User: The target is plasmid maintenance system killer protein.

Target sequence: MQLKFVTNYLYLLFTDPYFQDKQIGIKATGAYRLIVNYLLSVHRISDLYQASFLNLSQCNDGSGHYSITVNSKCNLIIQIENEQIVLHRLDLQDHQK

Starting nanobody: EVQLVESGGGLVQPGRSLTLSCAASGFTVSSVRMGWYRQAPGKQRELVAAIIADVALYADSVKGRFTISRDNAKNSIYLQMNSLRPEDTALYYCARLDADEFIVSLVWGQGTQVTVSS

Predicted starting complex, target first:
Amino acid sequence: MQLKFVTNYLYLLFTDPYFQDKQIGIKATGAYRLIVNYLLSVHRISDLYQASFLNLSQCNDGSGHYSITVNSKCNLIIQIENEQIVLHRLDLQDHQK
Amino acid sequence: EVQLVESGGGLVQPGRSLTLSCAASGFTVSSVRMGWYRQAPGKQRELVAAIIADVALYADSVKGRFTISRDNAKNSIYLQMNSLRPEDTALYYCARLDADEFIVSLVWGQGTQVTVSS
């Protein structure tokens, strides 16, 4: 699938191996890159809905966007279009204080 | 016209080695991100290794066994696969990353089959 990155941050986090992010850390960066590589390899949108490891779920904000679990502290917010997946942002989750 | 042609696949016994080659035309391999993906029967296509400039990235399942490399004079990339296991059996694809103005996609070769069986 073709991917569109909404922000330069998401784009560099994937495309630049020297890009060092301090917000989400090394483990989340690795998981993000694996998810993006998977999304690139998807031929059909229906296969995306069947990939249970993504924990794909609809966001509760009325946007029509979806959430993918990156790790326990980080979700990737996407929009699914006819022939494109749009990567909007990473949301940081605070499960506990 | 952009073309990627994989070669070097075959049937090998566990513990042996193979070298896969990907010959590119219509672009220069040194200027773009290139990678190897694989797809086992009934499974989804997965990244094996990627290279951009002089940086290589590997899936955890192949680290220490596989090496991606580039030969700019031959406009080619390679995958050296050592200590092959039955679970490495798959169709292996060469891919080029197309990236322009925050839009990213892959251009695929036709694939070369690797079968690891005793």

Advisor: All binding outcomes here are predictions drawn from computed structures of the complex, with nothing measured.

User: Numbering each chain sequentially, what do p.Phe102Val and p.Ile103Tyr do in the binder's CDR3?

Advisor: Predicted binding is weaker. Val102 keeps the backbone hydrogen bond to target Phe5 but trades the ring's contacts with target Phe5, Asn8 and Tyr11 for one with Lys4. Tyr103, like isoleucine, meets target Gln2 and Lys4. Lost aromatic packing may matter, though neither substitution is isolated.

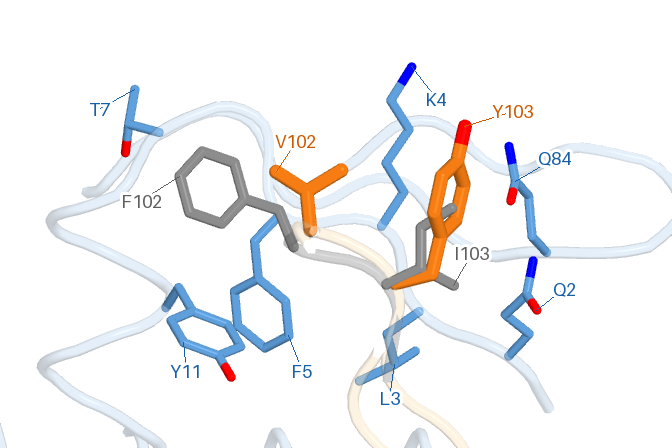
Substitutions p.Phe102Val and p.Ile103Tyr, old side chains gray and new orange, with target Gln2, Lys4, Phe5 and Tyr11 in blue. Here and below, any dashes link polar atoms that lie close in one sampled model; a bond that most other predictions lack is treated as absent in the text.

User: What about p.Val104Leu, also in CDR3?

Advisor: Predicted binding is about the same. Leucine keeps the backbone bond to target Leu3 and contact with Phe5 and Tyr11, while exchanging Leu40 for Phe14, apparently an even hydrophobic trade.

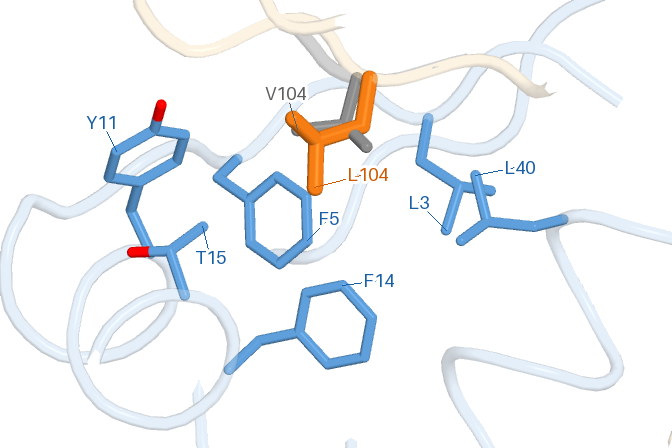
Substitution p.Val104Leu among target Leu3, Phe5, Tyr11, Phe14 and Leu40.

User: And the CDR3 pair p.Leu97Trp and p.Ile103Val?

Advisor: There is little change in predicted binding. Trp97 stays against target Phe14 and hydrogen-bonds to target Asn37, but binder Tyr37 loses its own bond there, possibly cancelling the gain. Val103 retains isoleucine's partners.

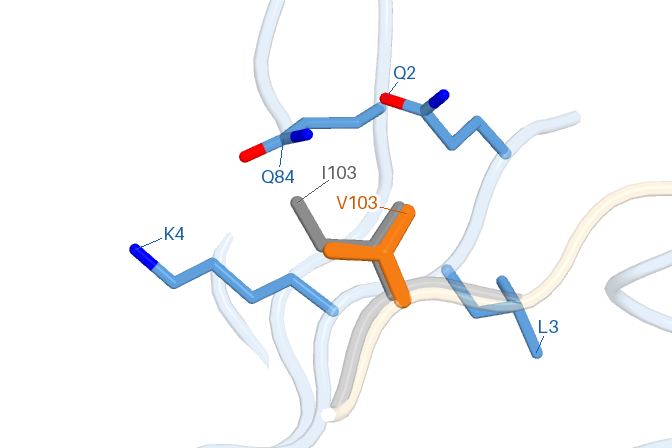
Substitution p.Ile103Val beside target Gln2, Leu3 and Lys4.

User: How does p.Phe102Trp with p.Ile103Tyr fare?

Advisor: This mutant has weaker predicted binding. Trp102 keeps phenylalanine's contacts and adds target Thr7, while Tyr103 gains a hydrogen bond to target Lys4. These contacts do not explain the decline.

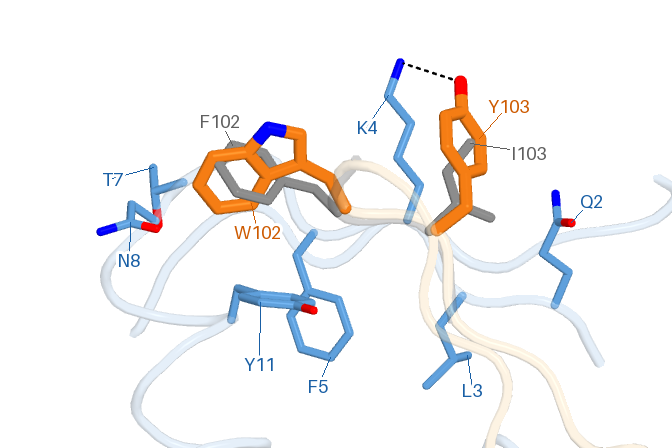
Substitutions p.Phe102Trp and p.Ile103Tyr with target Lys4, Phe5, Thr7 and Tyr11.

User: What of p.Arg33Tyr in CDR1 with p.Leu97Glu?

Advisor: Predicted binding holds roughly level. Tyr33 replaces arginine's hydrogen bond to the target Phe14 backbone with one to Asn37, and rests against both residues. Glu97 leaves Phe14 and only grazes target Thr15, so gains and losses may balance.

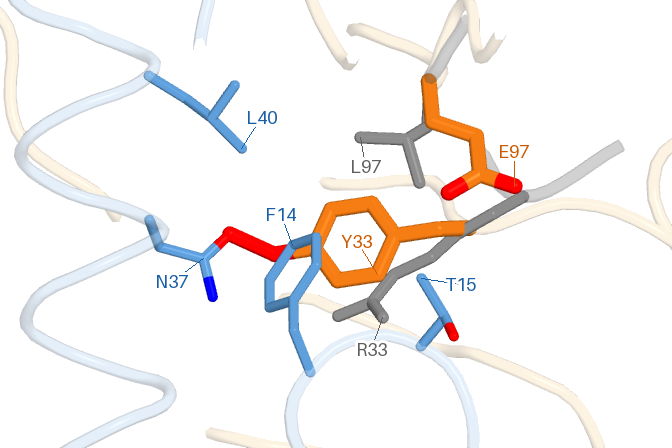
Substitutions p.Arg33Tyr and p.Leu97Glu near target Phe14, Thr15 and Asn37.

User: And p.Ala99Val in CDR3?

Advisor: It leaves predicted binding essentially unchanged. Valine touches target Tyr11 as alanine does, finding no new partner for its extra carbons. The starting sequence is still the working design.

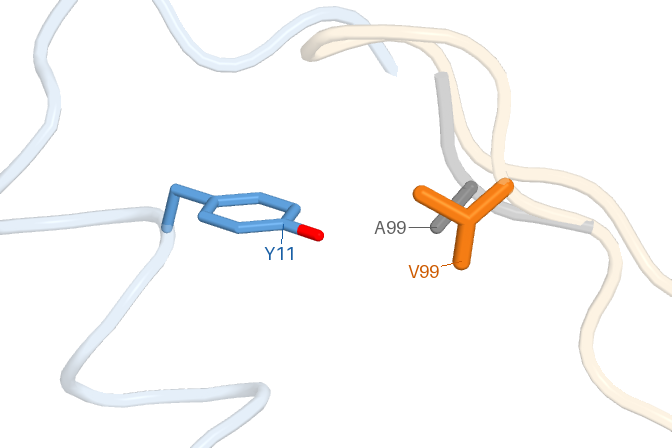
Substitution p.Ala99Val beside target Tyr11.

User: What happens with p.Ile52His in CDR2 and p.Ser105Arg in CDR3?

Advisor: Predicted binding is stronger, and both enter the working design. His52 preserves contact with target Pro17 and hydrogen-bonds to the Thr15 backbone, which isoleucine's side chain cannot do. Nearby, binder Ala53 and Asp54 engage target Tyr18. Arg105, like serine, touches target Gln2. A better seated CDR2 is a plausible cause, although either substitution could contribute.

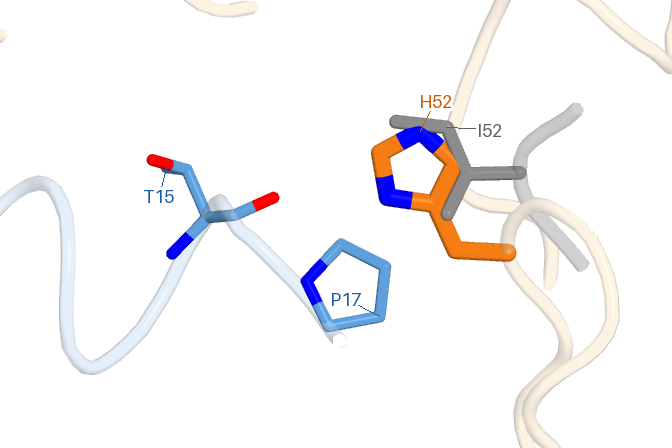
Substitution p.Ile52His with target Thr15 and Pro17.

User: How about p.Ala53Arg in CDR2 with p.Val104Ala?

Advisor: The pair strengthens predicted binding and is carried forward. Arg53 keeps contact with target Tyr18 and adds a salt bridge to Asp16. Ala104 gives up packing against target Leu3, Phe5 and Leu40 but retains its backbone bond, and the backbone of binder Asp100 gains a hydrogen bond to target Tyr11. Charge pairing, room for CDR3 to settle, or both may help.

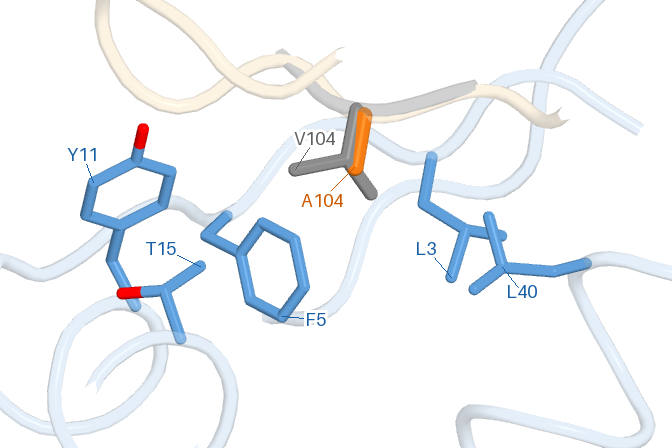
Substitution p.Val104Ala among target Leu3, Phe5, Tyr11 and Leu40.

User: What do p.Leu97Lys and p.Asp100Met do in CDR3?

Advisor: Predicted binding becomes far weaker. Lys97 still touches target Leu40 and bonds to Asn37, but loses Phe14, as does binder Arg33. Met100 keeps the backbone bond to target Tyr11. A positive charge beside hydrophobic residues may be costly, as may removing the aspartate.

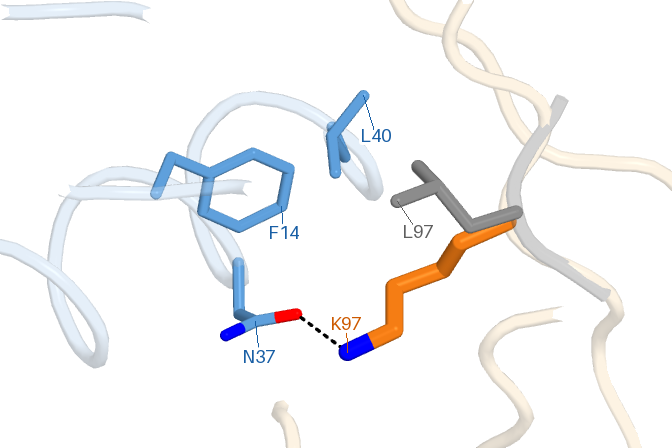
Substitution p.Leu97Lys near target Phe14, Asn37 and Leu40.

User: And p.Leu57Gln in CDR2 with p.Phe102Asp?

Advisor: Predicted binding is much weaker, and the mutant cannot be placed reliably. In the working design, Leu57 meets target Leu34, and Phe102 lies against target Phe5, Asn8 and Tyr11. Polar replacements probably suit these largely nonpolar surfaces poorly, but their contacts are unknown.

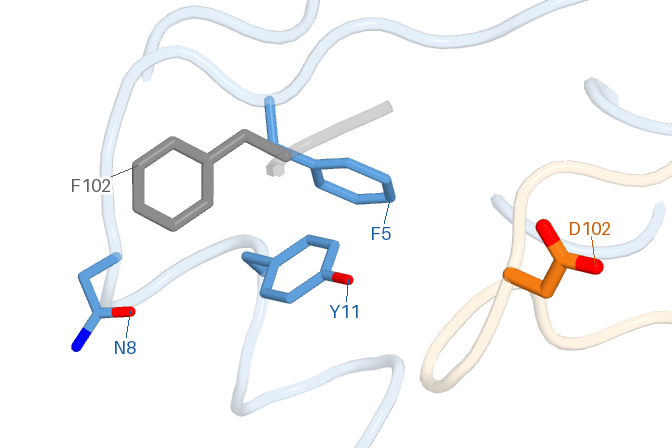
Substitution p.Phe102Asp, overlaid on the working design's pose, with target Phe5, Asn8 and Tyr11.

User: What about p.Tyr58Phe in CDR2 with p.Leu106Asp in CDR3?

Advisor: The result is far weaker predicted binding, with no trustworthy arrangement of the complex. Beforehand, binder Tyr58 only brushes target Leu34, while binder Leu106 rests on target Leu40. Putting a charge into that hydrophobic contact seems the likelier cause.

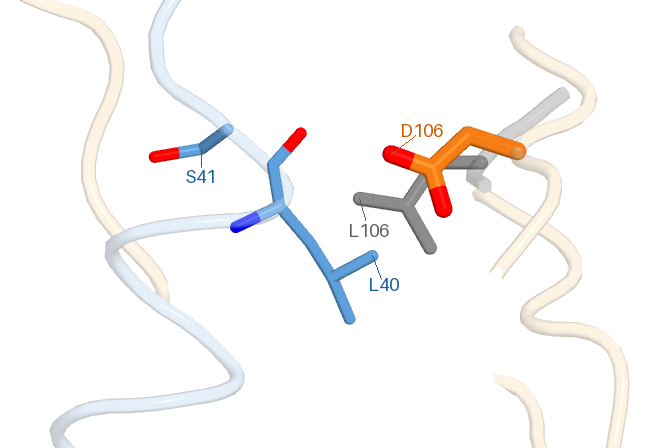
Substitution p.Leu106Asp, overlaid on the working design's pose, with target Leu40 and Ser41.

User: How does p.Ala50Arg in CDR2 fare?

Advisor: It weakens predicted binding. Alanine has no steady partner, whereas arginine hydrogen-bonds to the target Phe14 backbone. Binder Arg33 shifts from Phe14 to the target Thr15 backbone, suggesting that the two arginines crowd or repel each other.

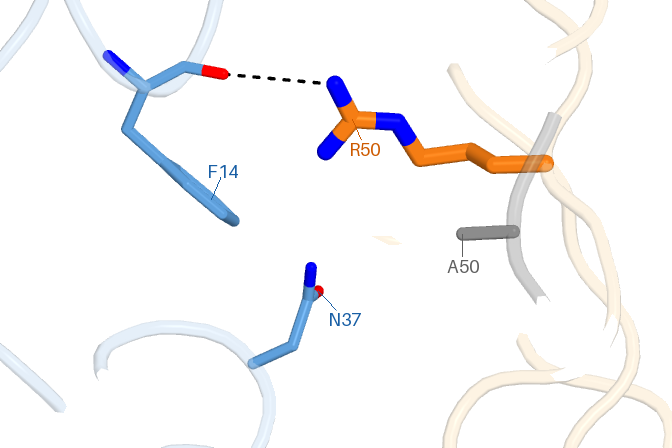
Substitution p.Ala50Arg near target Phe14 and Asn37.

User: And p.Asp54Tyr in the same loop?

Advisor: Predicted binding is comparable. The backbone bond to target Tyr18 survives while aspartate's side-chain bond to it disappears, so the latter seems dispensable.

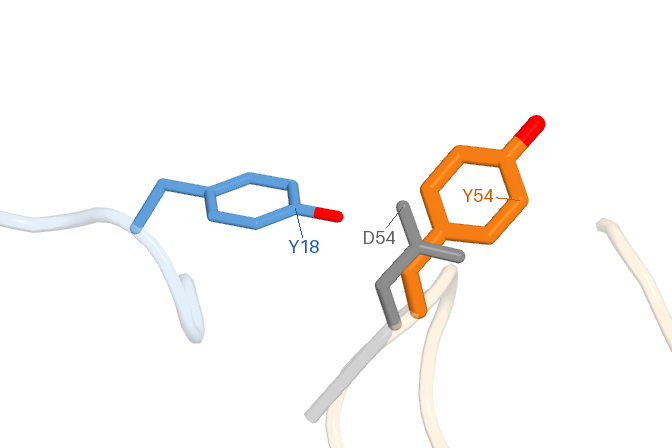
Substitution p.Asp54Tyr beside target Tyr18.

User: What comes of p.Ala104Val with p.Leu106Trp?

Advisor: Together they make predicted binding much weaker. Val104 reaches target Phe5, Tyr11 and Leu40, and Trp106 stays on Leu40. However, binder Leu97 loses Leu40 and binder Asp100 loses its bond to Tyr11. The combined bulk may unseat CDR3.

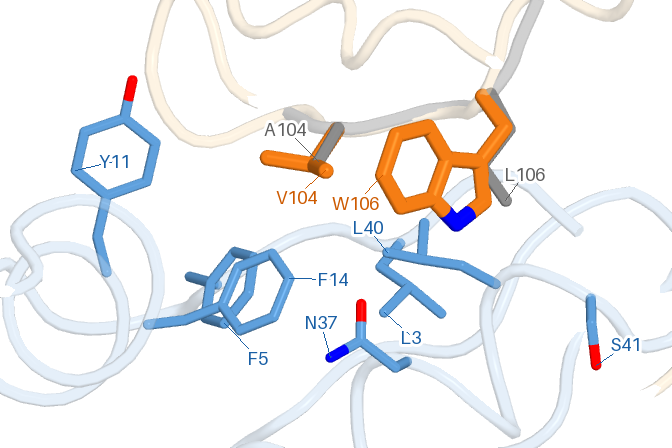
Substitutions p.Ala104Val and p.Leu106Trp among target Phe5, Tyr11 and Leu40.

User: And p.Phe102Ile with p.Ala104Met?

Advisor: Predicted binding is far weaker here too. Ile102 keeps target Phe5 and gains Lys4 but loses Asn8 and Tyr11. Met104 extends to target Phe5, Tyr11, Phe14 and Thr15, while binder Leu97 loses Phe14. The missing ring and a displaced neighbor could both contribute.

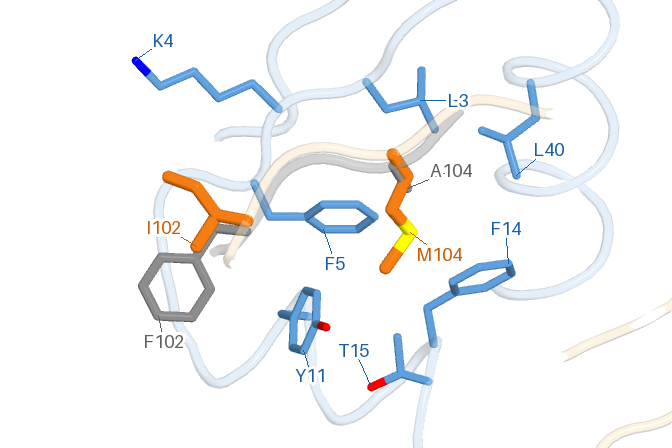
Substitutions p.Phe102Ile and p.Ala104Met with target Lys4, Phe5, Tyr11 and Phe14.

User: What does p.Ala99Tyr do?

Advisor: Weaker binding is predicted. Tyrosine still touches target Tyr11, but the backbone bond from binder Asp100 to that residue disappears, perhaps because the ring shifts the loop.

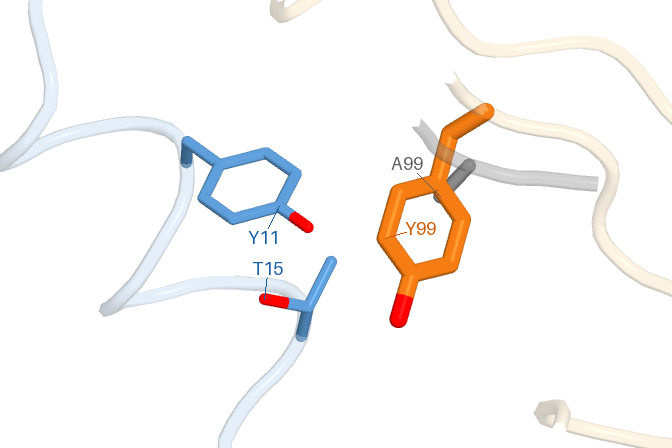
Substitution p.Ala99Tyr near target Tyr11 and Thr15.

User: And p.Ala99Phe?

Advisor: This mutant's predicted binding is much weaker. Phenylalanine reaches target Phe5 as well as Tyr11, yet binder Asp100 again loses its bond. Since valine is tolerated in the starting design, a ring may simply be too large. The contacts do not show why phenylalanine fares worse than tyrosine.

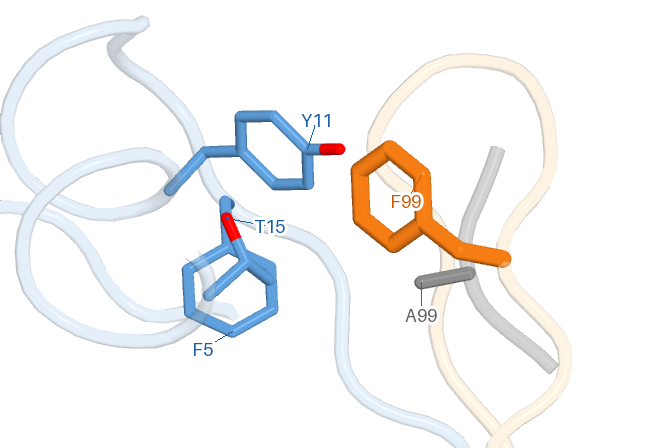
Substitution p.Ala99Phe near target Phe5, Tyr11 and Thr15.

User: What about p.Arg33Gln in CDR1?

Advisor: Predicted binding grows stronger, and the substitution joins the working design. Arginine lies against target Phe14, whereas glutamine hydrogen-bonds to target Asn37. A shorter, neutral amide may supply a polar partner without holding a charge beside an aromatic patch.

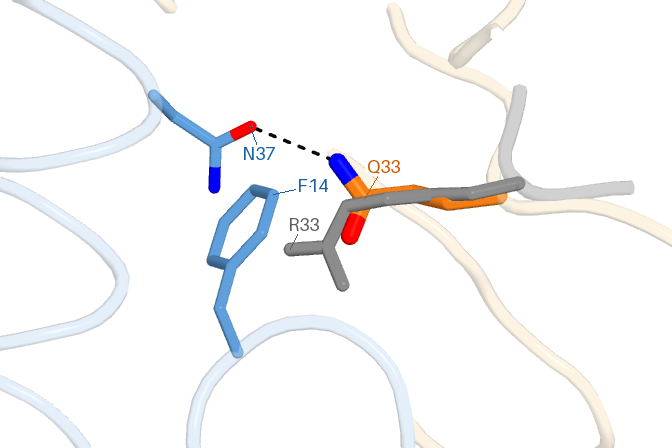
Substitution p.Arg33Gln with target Phe14 and Asn37.

User: And p.Arg53Tyr in CDR2?

Advisor: Predicted binding hardly moves, so Arg53 stays. Both side chains lie along target Pro17 and Tyr18. Arginine's earlier salt bridge is absent from the working design's current model, which may explain why an uncharged ring does as well.

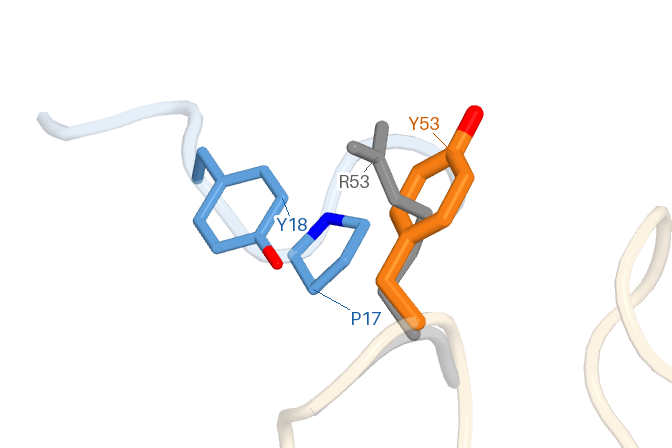
Substitution p.Arg53Tyr beside target Pro17 and Tyr18.

User: Which design is best overall?

Advisor: It carries p.Arg33Gln, p.Ile52His, p.Ala53Arg, p.Val104Ala and p.Ser105Arg. Its predicted binding is far stronger than the starting nanobody's, and its interface is modelled with confidence.

Final sequence: EVQLVESGGGLVQPGRSLTLSCAASGFTVSSVQMGWYRQAPGKQRELVAAIHRDVALYADSVKGRFTISRDNAKNSIYLQMNSLRPEDTALYYCARLDADEFIARLVWGQGTQVTVSS

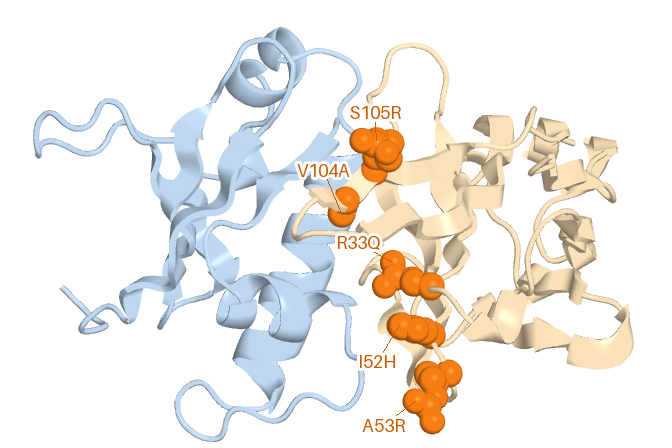
The whole final complex, target pale blue and binder pale orange, with side chains that differ from the start as orange spheres.

User: What does this target want from a binder?

Advisor: The predictions favor a CDR3 whose backbone pairs with target Phe5 and Leu3 through positions 102 and 104. Around that pairing, they favor phenylalanine at 102 against target Phe5, Asn8 and Tyr11, leucines at 97 and 106 against target Phe14 and Leu40, and small residues at 99 and 104. Position 104 tolerates valine or leucine in the starting design, so its preference seems to depend on context.

Elsewhere, they favor hydrogen-bonding side chains: Gln33 for target Asn37, and His52, introduced only alongside Arg105, for the target Thr15 backbone. Binder positions 53 to 55 cover target Pro17 and Tyr18, with tyrosine tolerated at 53 or 54. Framework residues Tyr37, Gln44, Arg45, Leu47 and Trp108 meet the target around Asn37, Tyr38 and Ser41, though no mutant tests them.

The predictions disfavor aromatic rings at 99 and arginine at 50 alongside binder Arg33. On the less certain evidence of paired substitutions, they also disfavor replacing Phe102, placing lysine at 97 or aspartate at 106, and enlarging 104 and 106 together. A larger side chain's extra contacts often come at the expense of its neighbors' contacts.